# Shaping a minibinder against an Alkanindiges antirepressor domain

A phenylalanine projects from a helix of the target, with a leucine and two tyrosines further along the same face. The target is an antirepressor protein C-terminal domain-containing protein from Alkanindiges, possibly just one domain of it. The binder, a three-helix design of 63 residues, covers this helix and the neighbouring strands. All structures and changes in binding described here are computed, not measured.

Target sequence: MSSLPNGDYYRQLTLFQQEKQALIDRSICLTEAAKYFGIAPKAFIQQLHGLKLIYKPAKHWLGYQDKLNAGLLVQRPVEFTHSNGETGFRSQVLITPKGMRWLHRYLMPSMA

Starting binder: DEEEKEKRLEKRALKLAKIVVEALKEGSKEERKELKKMLKQLMAMYSKKFVKYFIKFVKELLQ

Predicted starting complex, target first:
């Protein structure tokens, strides 16, 4: 059964998705970044919040628009099931390689 | 510079909105259902401001 949308439009949409996916594949979650810096995850997250990289409008931390635009952060979809059985997606903020380099300079200036 | 970055965001959101509206018009019932699932996934990859522009443009294009 061919359940996919019209191939041309579907292909264009997957190109949008693939552009983001490539950066996502090279990025790490907040917990892994905290481990890299040797900082407890909760303390690390509060530092990122204080630096205006992330904010928490509801249940999950998101990247500020200007930091996403600057390429310091990227967001990936995480699937979940609504109480009514429908599939939903939430954002998970990740730190890009550029973001890790920025944080390294910012958090460890005396070692440069 | 801030205004230029916002214009780029707006342009990209409009480009996506045009693709989605055309796909919705030409898709079968089953294809539209799958498209909507793809969109939810894709929107999670973008900022809230981008999604706000996207939704605005989709509504305008459907009028």
């Amino acid at each position: 059964m061919s359940s996919l949308p019209n191939g041309d439009y579907y292909r264009q949409l997957t190109l949008f998705q693939q552009e983001k996916q490539a950066l996502i594949d090279r990025s790490i979650c907040l917990t892994e970044a905290a481990k890299y810096f040797g900082i407890a995850p909760k303390a690390f997250i509060q530092q990122l919040h204080g630096l205006k990289l992330i904010y928490k409008p509801a249940k999950h931390w998101l990247g500020y628009q200007d930091k996403l635009n600057a390429g310091l952060l990227v967001q990936r979809p995480v699937e979940f099931t609504h109480s009514n059985g429908e599939t939903g997606f939430r954002s998970q903020v990740l730190i890009t390689p550029k973001g890790m380099r920025w944080l390294h300079r910012y958090l460890m200036p005396s070692m440069a | 510079d801030e205004e230029e970055k916002e214009k780029r965001l707006e342009k990209r959101a409009l480009k996506l909105a045009k693709i989605v509206v055309e796909a919705l018009k030409e898709g079968s019932k089953e294809e539209r259902k799958e498209l909507k699932k793809m969109l939810k996934q894709l929107m999670a990859m973008y900022s809230k401001k981008f999604v706000k522009y996207f939704i605005k443009f989709v509504k305008e294009l459907l009028q």

## 1. Lys5Glu and Leu16Met

In the binder's first helix, Lys5 has no lasting target contact, while Leu16 rests on target Phe16. The variant scores above the starting design, and both replacements carry forward.

Met16 stays on target Phe16, Glu5 hydrogen-bonds to target Asn69, and binder Val20 now meets target Leu13. Either the added bond or closer hydrophobic packing could be responsible.

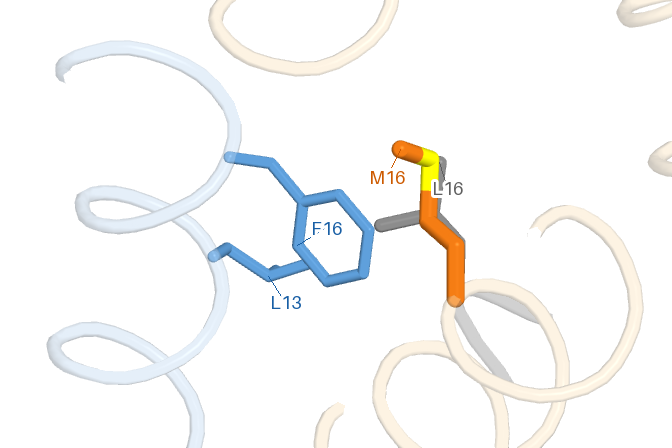
Leu16Met, with the old side chain in gray, the new one in orange, and target Leu13 and Phe16 in blue. Dashes in these pictures mark polar contacts in a single prediction; a bond that most other predictions lack is treated as absent in the text.

## 2. Ile19Asn and Lys48Arg

Ile19, in the binder's first helix, nestles among target Tyr9, Gln12 and Leu13. Lys48, in its third, touches target Leu62. The pair is predicted to be strongly deleterious, and the best design so far stands.

No reliable bound arrangement emerges. Polar asparagine plausibly suits the largely hydrophobic patch poorly, though this variant cannot separate the replacements.

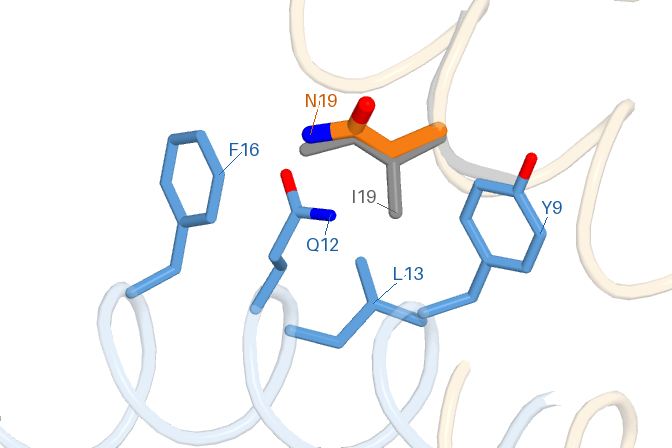
Ile19Asn, overlaid on the earlier pose, with target Tyr9, Gln12, Leu13 and Phe16.

## 3. Arg12Ile, Met38Ser and Met45Gln

Binder Arg12 lies against target Phe16 and forms a salt bridge with target Glu19. In the binder's second helix, Met38 covers target Tyr10, Leu13 and Thr14, and Met45 reaches target Gln17, Lys20 and Pro77. This variant scores far below the best design so far.

Its placement on the target is uncertain. Losing a charge pair and making two packing residues polar could each contribute.

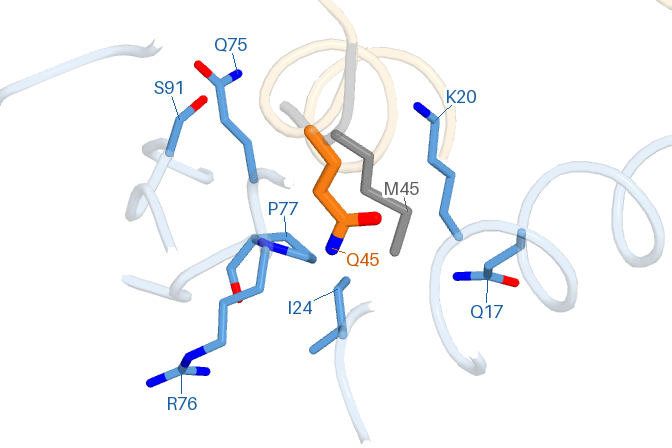
Met45Gln, overlaid on the earlier pose, near target Gln17, Lys20, Ile24 and Pro77.

## 4. Ile19Asn and Val58Ile

Binder Ile19 contacts target Tyr9, Gln12 and Leu13, whereas Val58, in the binder's third helix, has no consistent target partner. The replacements are predicted to weaken binding greatly and are dropped.

The complex is again poorly defined. Asn19 is shared with variant 2 and its companion here is conservative, which suggests that position 19 needs nonpolar surface.

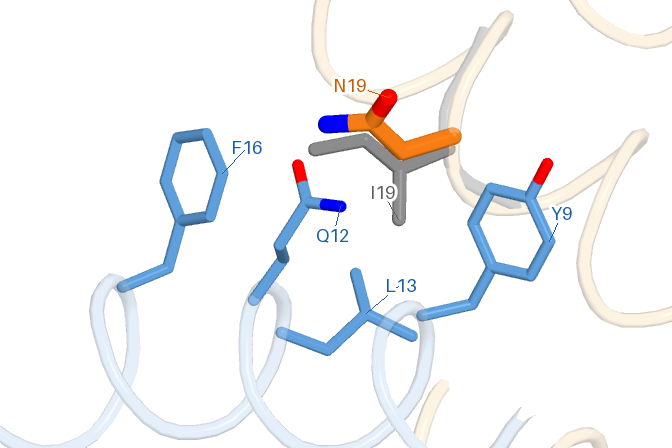
Ile19Asn beside target Tyr9, Gln12, Leu13 and Phe16, superimposed on the earlier pose.

## 5. Arg12Tyr and Met45Asp

Binder Arg12 engages target Phe16 and Glu19, and binder Met45 spans target Gln17, Lys20 and Pro77. The result scores far below the best design so far.

There is no dependable pose to inspect. Short, charged aspartate probably cannot reproduce methionine's packing, even with a lysine nearby, but removing the arginine may also matter.

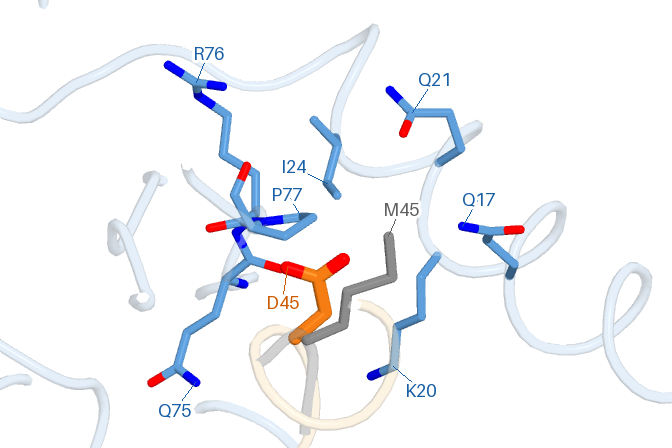
Met45Asp, superimposed on the earlier pose, with target Gln17, Lys20, Ile24 and Pro77.

## 6. Glu5Asp and Ala23Lys

Near opposite ends of the binder's first helix, Glu5 hydrogen-bonds to target Asn69 and Ala23 sits against target Tyr9. This combination is predicted to be highly deleterious and is set aside.

The binder finds no convincing position. Aspartate may be too short for the hydrogen bond, or lysine may crowd the tyrosine ring where a methyl group fits.

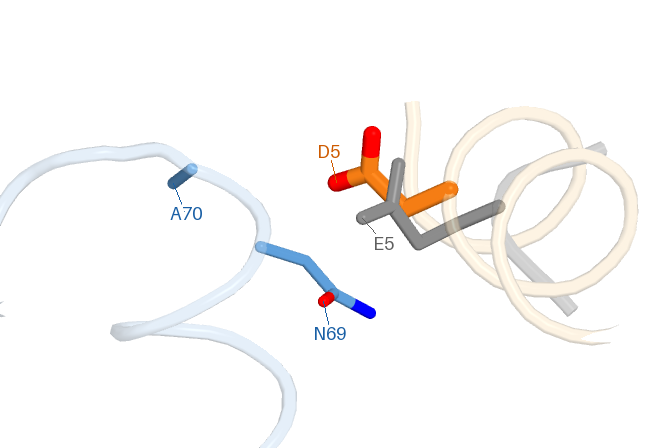
Glu5Asp near target Asn69 and Ala70, overlaid on the earlier pose.

## 7. Gln41Ser and Met45Glu

From the binder's second helix, Gln41 touches Pro77 and Phe89 on the target's strands, while Met45 meets target Gln17, Lys20 and Pro77. The variant scores far below the best design so far.

Its contacts cannot be assigned reliably. Glutamine, aspartate and glutamate at position 45 all accompany large losses, suggesting a need for a hydrophobic side chain, although none is tested alone.

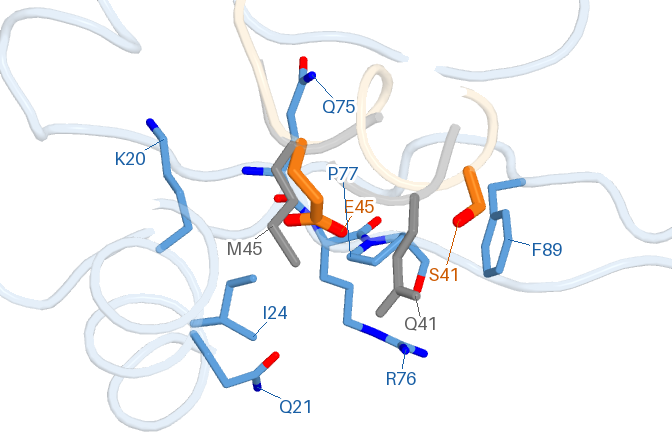
Met45Glu and Gln41Ser, placed on the earlier pose, with target Lys20, Ile24, Pro77 and Phe89.

## 8. Lys40Phe and Lys49Asn

Lys40, in the binder's second helix, leans on target Phe89, and Lys49, in its third, on target Gln65. Together the replacements are predicted to be neutral, and neither is kept.

Phe40 preserves the contact with target Phe89, while Asn49 only grazes target Gln65. An aromatic ring apparently serves about as well as lysine's hydrocarbon stem.

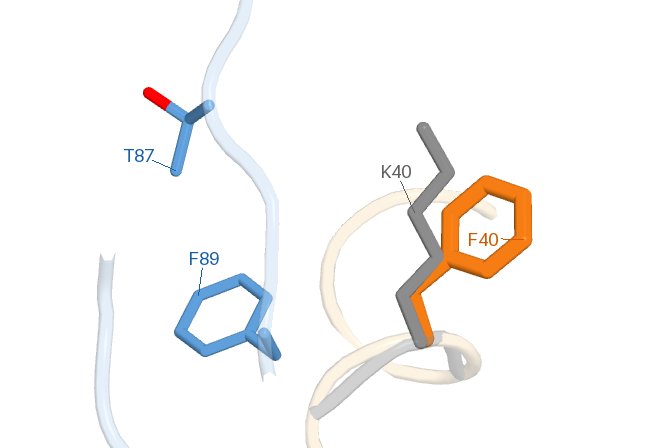
Lys40Phe with target Thr87 and Phe89.

## 9. Lys40Leu and Leu42Trp

Binder Lys40 contacts target Phe89, and Leu42, on the same binder helix, fits against target Phe16 and Gln17. These changes are predicted to weaken binding sharply and are discarded.

Leu40 still meets target Phe89. Trp42 keeps leucine's partners, adds target Leu13 and hydrogen-bonds to target Gln17. However, binder Arg12 loses its salt bridge, binder Lys15 leaves target Phe16, and binder Ile19 leaves target Gln12. The bulky indole may displace the first helix, offsetting its own new contacts.

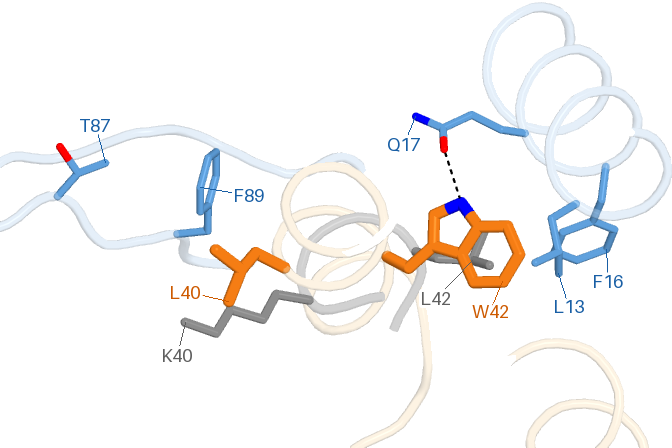
Leu42Trp and Lys40Leu with target Leu13, Phe16, Gln17, Thr87 and Phe89.

## 10. Leu9Tyr, Ile19Tyr and Lys40Trp

Binder Leu9 touches target Gln65, binder Ile19 sits among target Tyr9, Gln12 and Leu13, and binder Lys40 meets target Phe89. The variant scores about level with the best design so far, which stays in place.

Tyr9, Tyr19 and Trp40 of the binder keep those partners and add target Asn69, Phe16 and Gly88, respectively. Target Gln17 gains a hydrogen bond from binder Gln41 but loses binder Met45. Position 19 seems to tolerate a ring, which supplies the nonpolar surface that asparagine lacks.

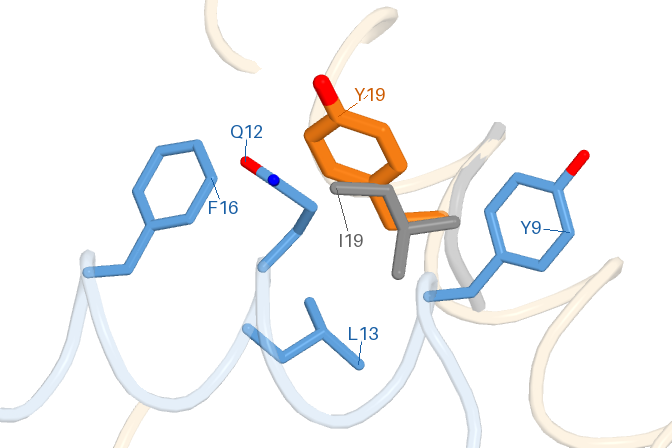
Ile19Tyr with target Tyr9, Gln12, Leu13 and Phe16.

## 11. Leu9Gly, Glu31Arg and Tyr46His

Binder Leu9 rests on target Gln65, and Glu31, in the binder's second helix, makes a backbone hydrogen bond to target Tyr10. Tyr46, in a binder loop, lies along target Lys20 and makes a backbone hydrogen bond to target Gln75. The net effect is predicted to be neutral, so nothing carries forward.

Gly9 scarcely reaches target Gln65, Arg31 lies against target Tyr10, and His46 shifts to target Phe16 while retaining the backbone bond. Binder Arg12 trades its salt bridge for a hydrogen bond to target Asn69. Gains and losses may cancel, and that salt bridge appears dispensable.

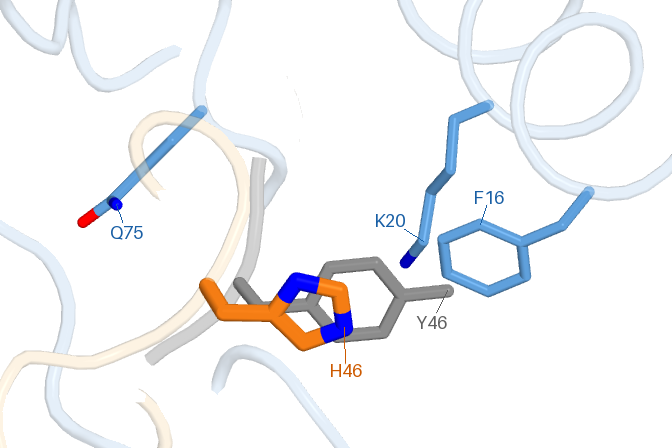
Tyr46His with target Phe16, Lys20 and Gln75.

## 12. Ala23Glu and Tyr46Phe

Binder Ala23 abuts target Tyr9, while binder Tyr46 contacts target Lys20 and Gln75. This pair scores far below the best design so far.

No trustworthy complex results. As in variant 6, a long charged residue replaces Ala23, hinting that this spot prefers something small and nonpolar. Loss of the tyrosine hydroxyl remains another possible cause.

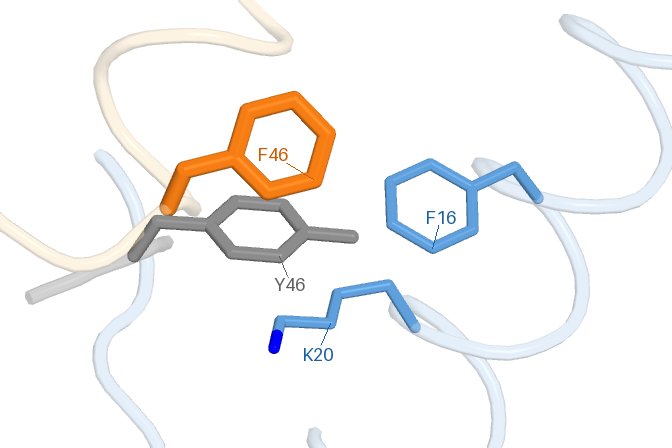
Tyr46Phe with target Phe16 and Lys20.

## 13. Leu9Ile and Tyr46Ile

Binder Leu9 meets target Gln65, and binder Tyr46 has its contact with target Lys20 and backbone bond to target Gln75. The two isoleucines are predicted to be strongly deleterious and are not retained.

Ile9 stays on target Gln65, and Ile46 moves to target Phe16 with the backbone bond intact. Neutral variant 11 shows a similar shift, so the contacts do not explain the drop. A beta-branched residue may strain the loop.

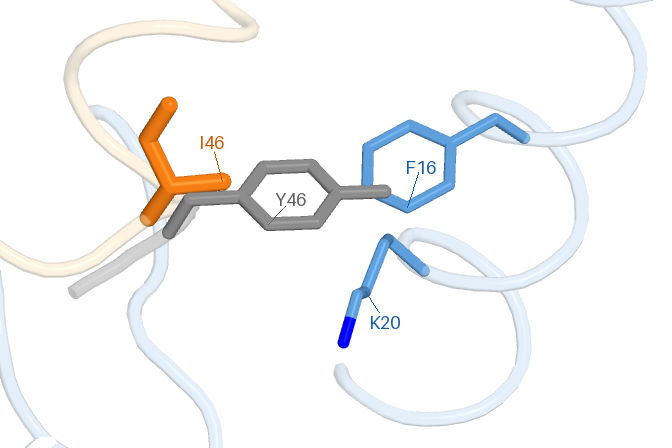
Tyr46Ile with target Phe16 and Lys20.

## 14. Glu5Met and Leu35Gly

Binder Glu5 hydrogen-bonds to target Asn69, and Leu35, in the binder's second helix, only brushes target Tyr10 and Leu13. The replacements are predicted to weaken binding severely, leaving the best design so far unchanged.

The bound geometry is unresolved. Methionine lacks the hydrogen-bonding carboxylate, and glycine may destabilize the helix or leave a cavity in the binder.

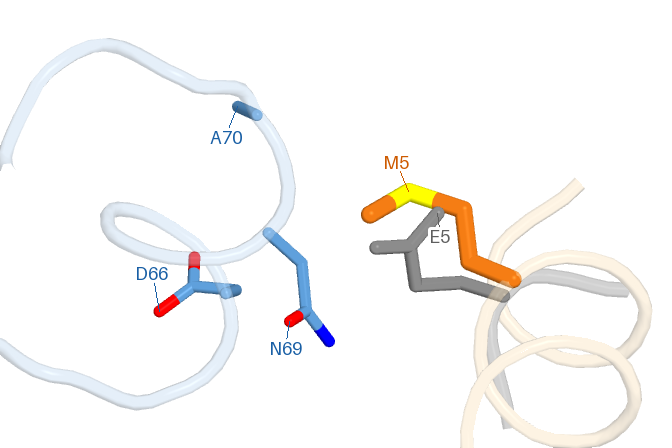
Glu5Met, overlaid on the earlier pose, with target Asp66, Asn69 and Ala70.

## 15. Lys48Arg and Phe54Leu

In the binder's third helix, Lys48 touches target Leu62 and Phe54 has no persistent target contact. The variant scores above the best design so far and takes its place.

Arg48 covers both Pro57 and Leu62 of the target. Binder Glu26 now meets target Gly7 and hydrogen-bonds to the backbone of target Tyr9, while binder Arg12 switches from target Glu19 to Asn69. Arginine's broad end may pack better, or Leu54 may let the helices resettle. The result also points to Asn19 as the liability in variant 2.

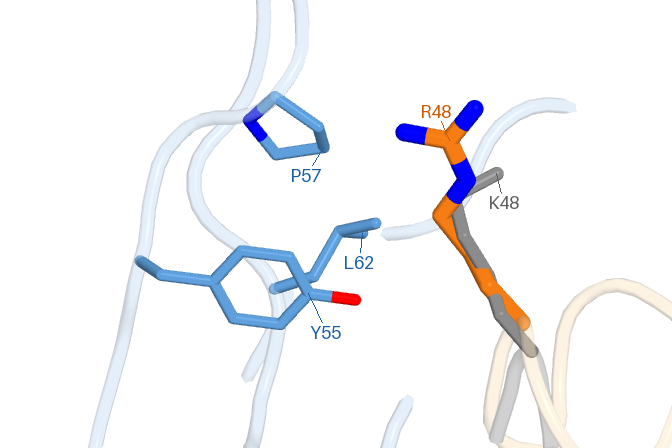
Lys48Arg with target Tyr55, Pro57 and Leu62.

## 16. Gly27Ala, Glu31Thr and Met38Leu

Gly27, in a binder loop, has no regular target partner. Binder Glu31 now touches target Pro5, and binder Met38 lies across target Tyr10, Leu13, Thr14 and Gln17. The set is predicted to be beneficial, and all three replacements are kept.

Leu38 has the same partners as methionine, Ala27 and Thr31 make no sustained target contact, and binder Glu34 also leaves target Pro5. The contacts offer no clear explanation, though less flexible residues at positions 27 and 38 might help hold the bound shape.

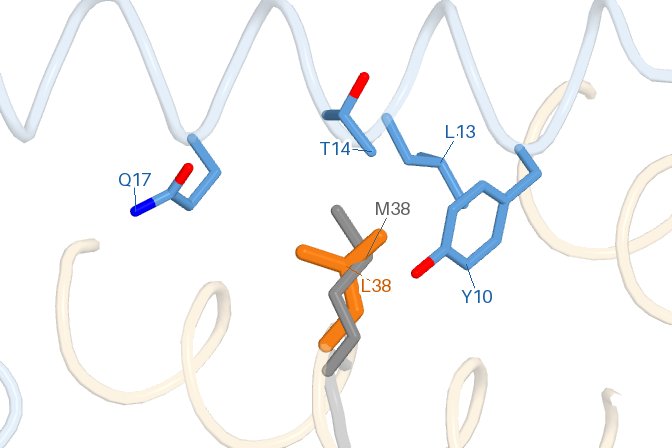
Met38Leu with target Tyr10, Leu13, Thr14 and Gln17.

## The resulting design

Variant 16 is the overall best and scores far above the start, with a confidently predicted interface. It carries Lys5Glu, Leu16Met, Gly27Ala, Glu31Thr, Met38Leu, Lys48Arg and Phe54Leu.

Final binder: DEEEEEKRLEKRALKMAKIVVEALKEASKETRKELKKLLKQLMAMYSRKFVKYLIKFVKELLQ

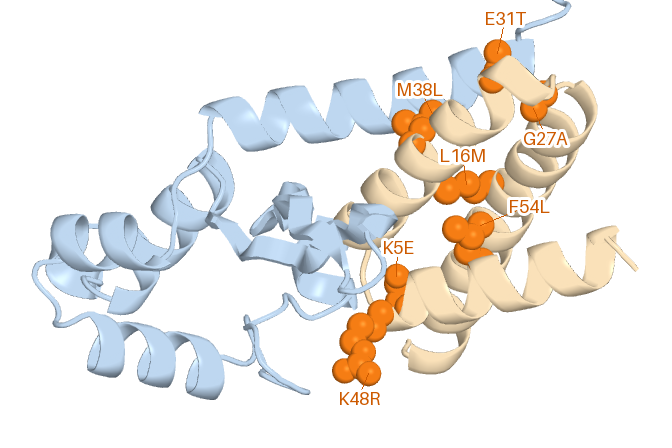
The whole final complex, with the target pale blue, the binder pale orange, and side chains that differ from the start as orange spheres.

## What this target wants

The predictions favor hydrophobic coverage of the target helix from Tyr9 to Lys20, supplied by binder Met16, Ile19, Val20, Ala23, Leu38, Leu42 and Met45. Around this core, binder Glu26 hydrogen-bonds to the backbone of target Tyr9 and Tyr10, binder Ala44 and Tyr46 make backbone hydrogen bonds to the target's strands, and binder Arg48 lies over target Pro57 and Leu62. Binder position 40 accepts lysine or an aromatic ring against target Phe89, and position 9 tolerates both glycine and tyrosine.

Because replacements come in groups, individual preferences remain inferences. The predictions disfavor a small polar residue at binder position 19, long charged residues at 23, tryptophan at 42, and polar or acidic residues at 45. They also suggest avoiding glycine at 35 and keeping tyrosine or histidine at 46 in preference to a purely hydrophobic side chain.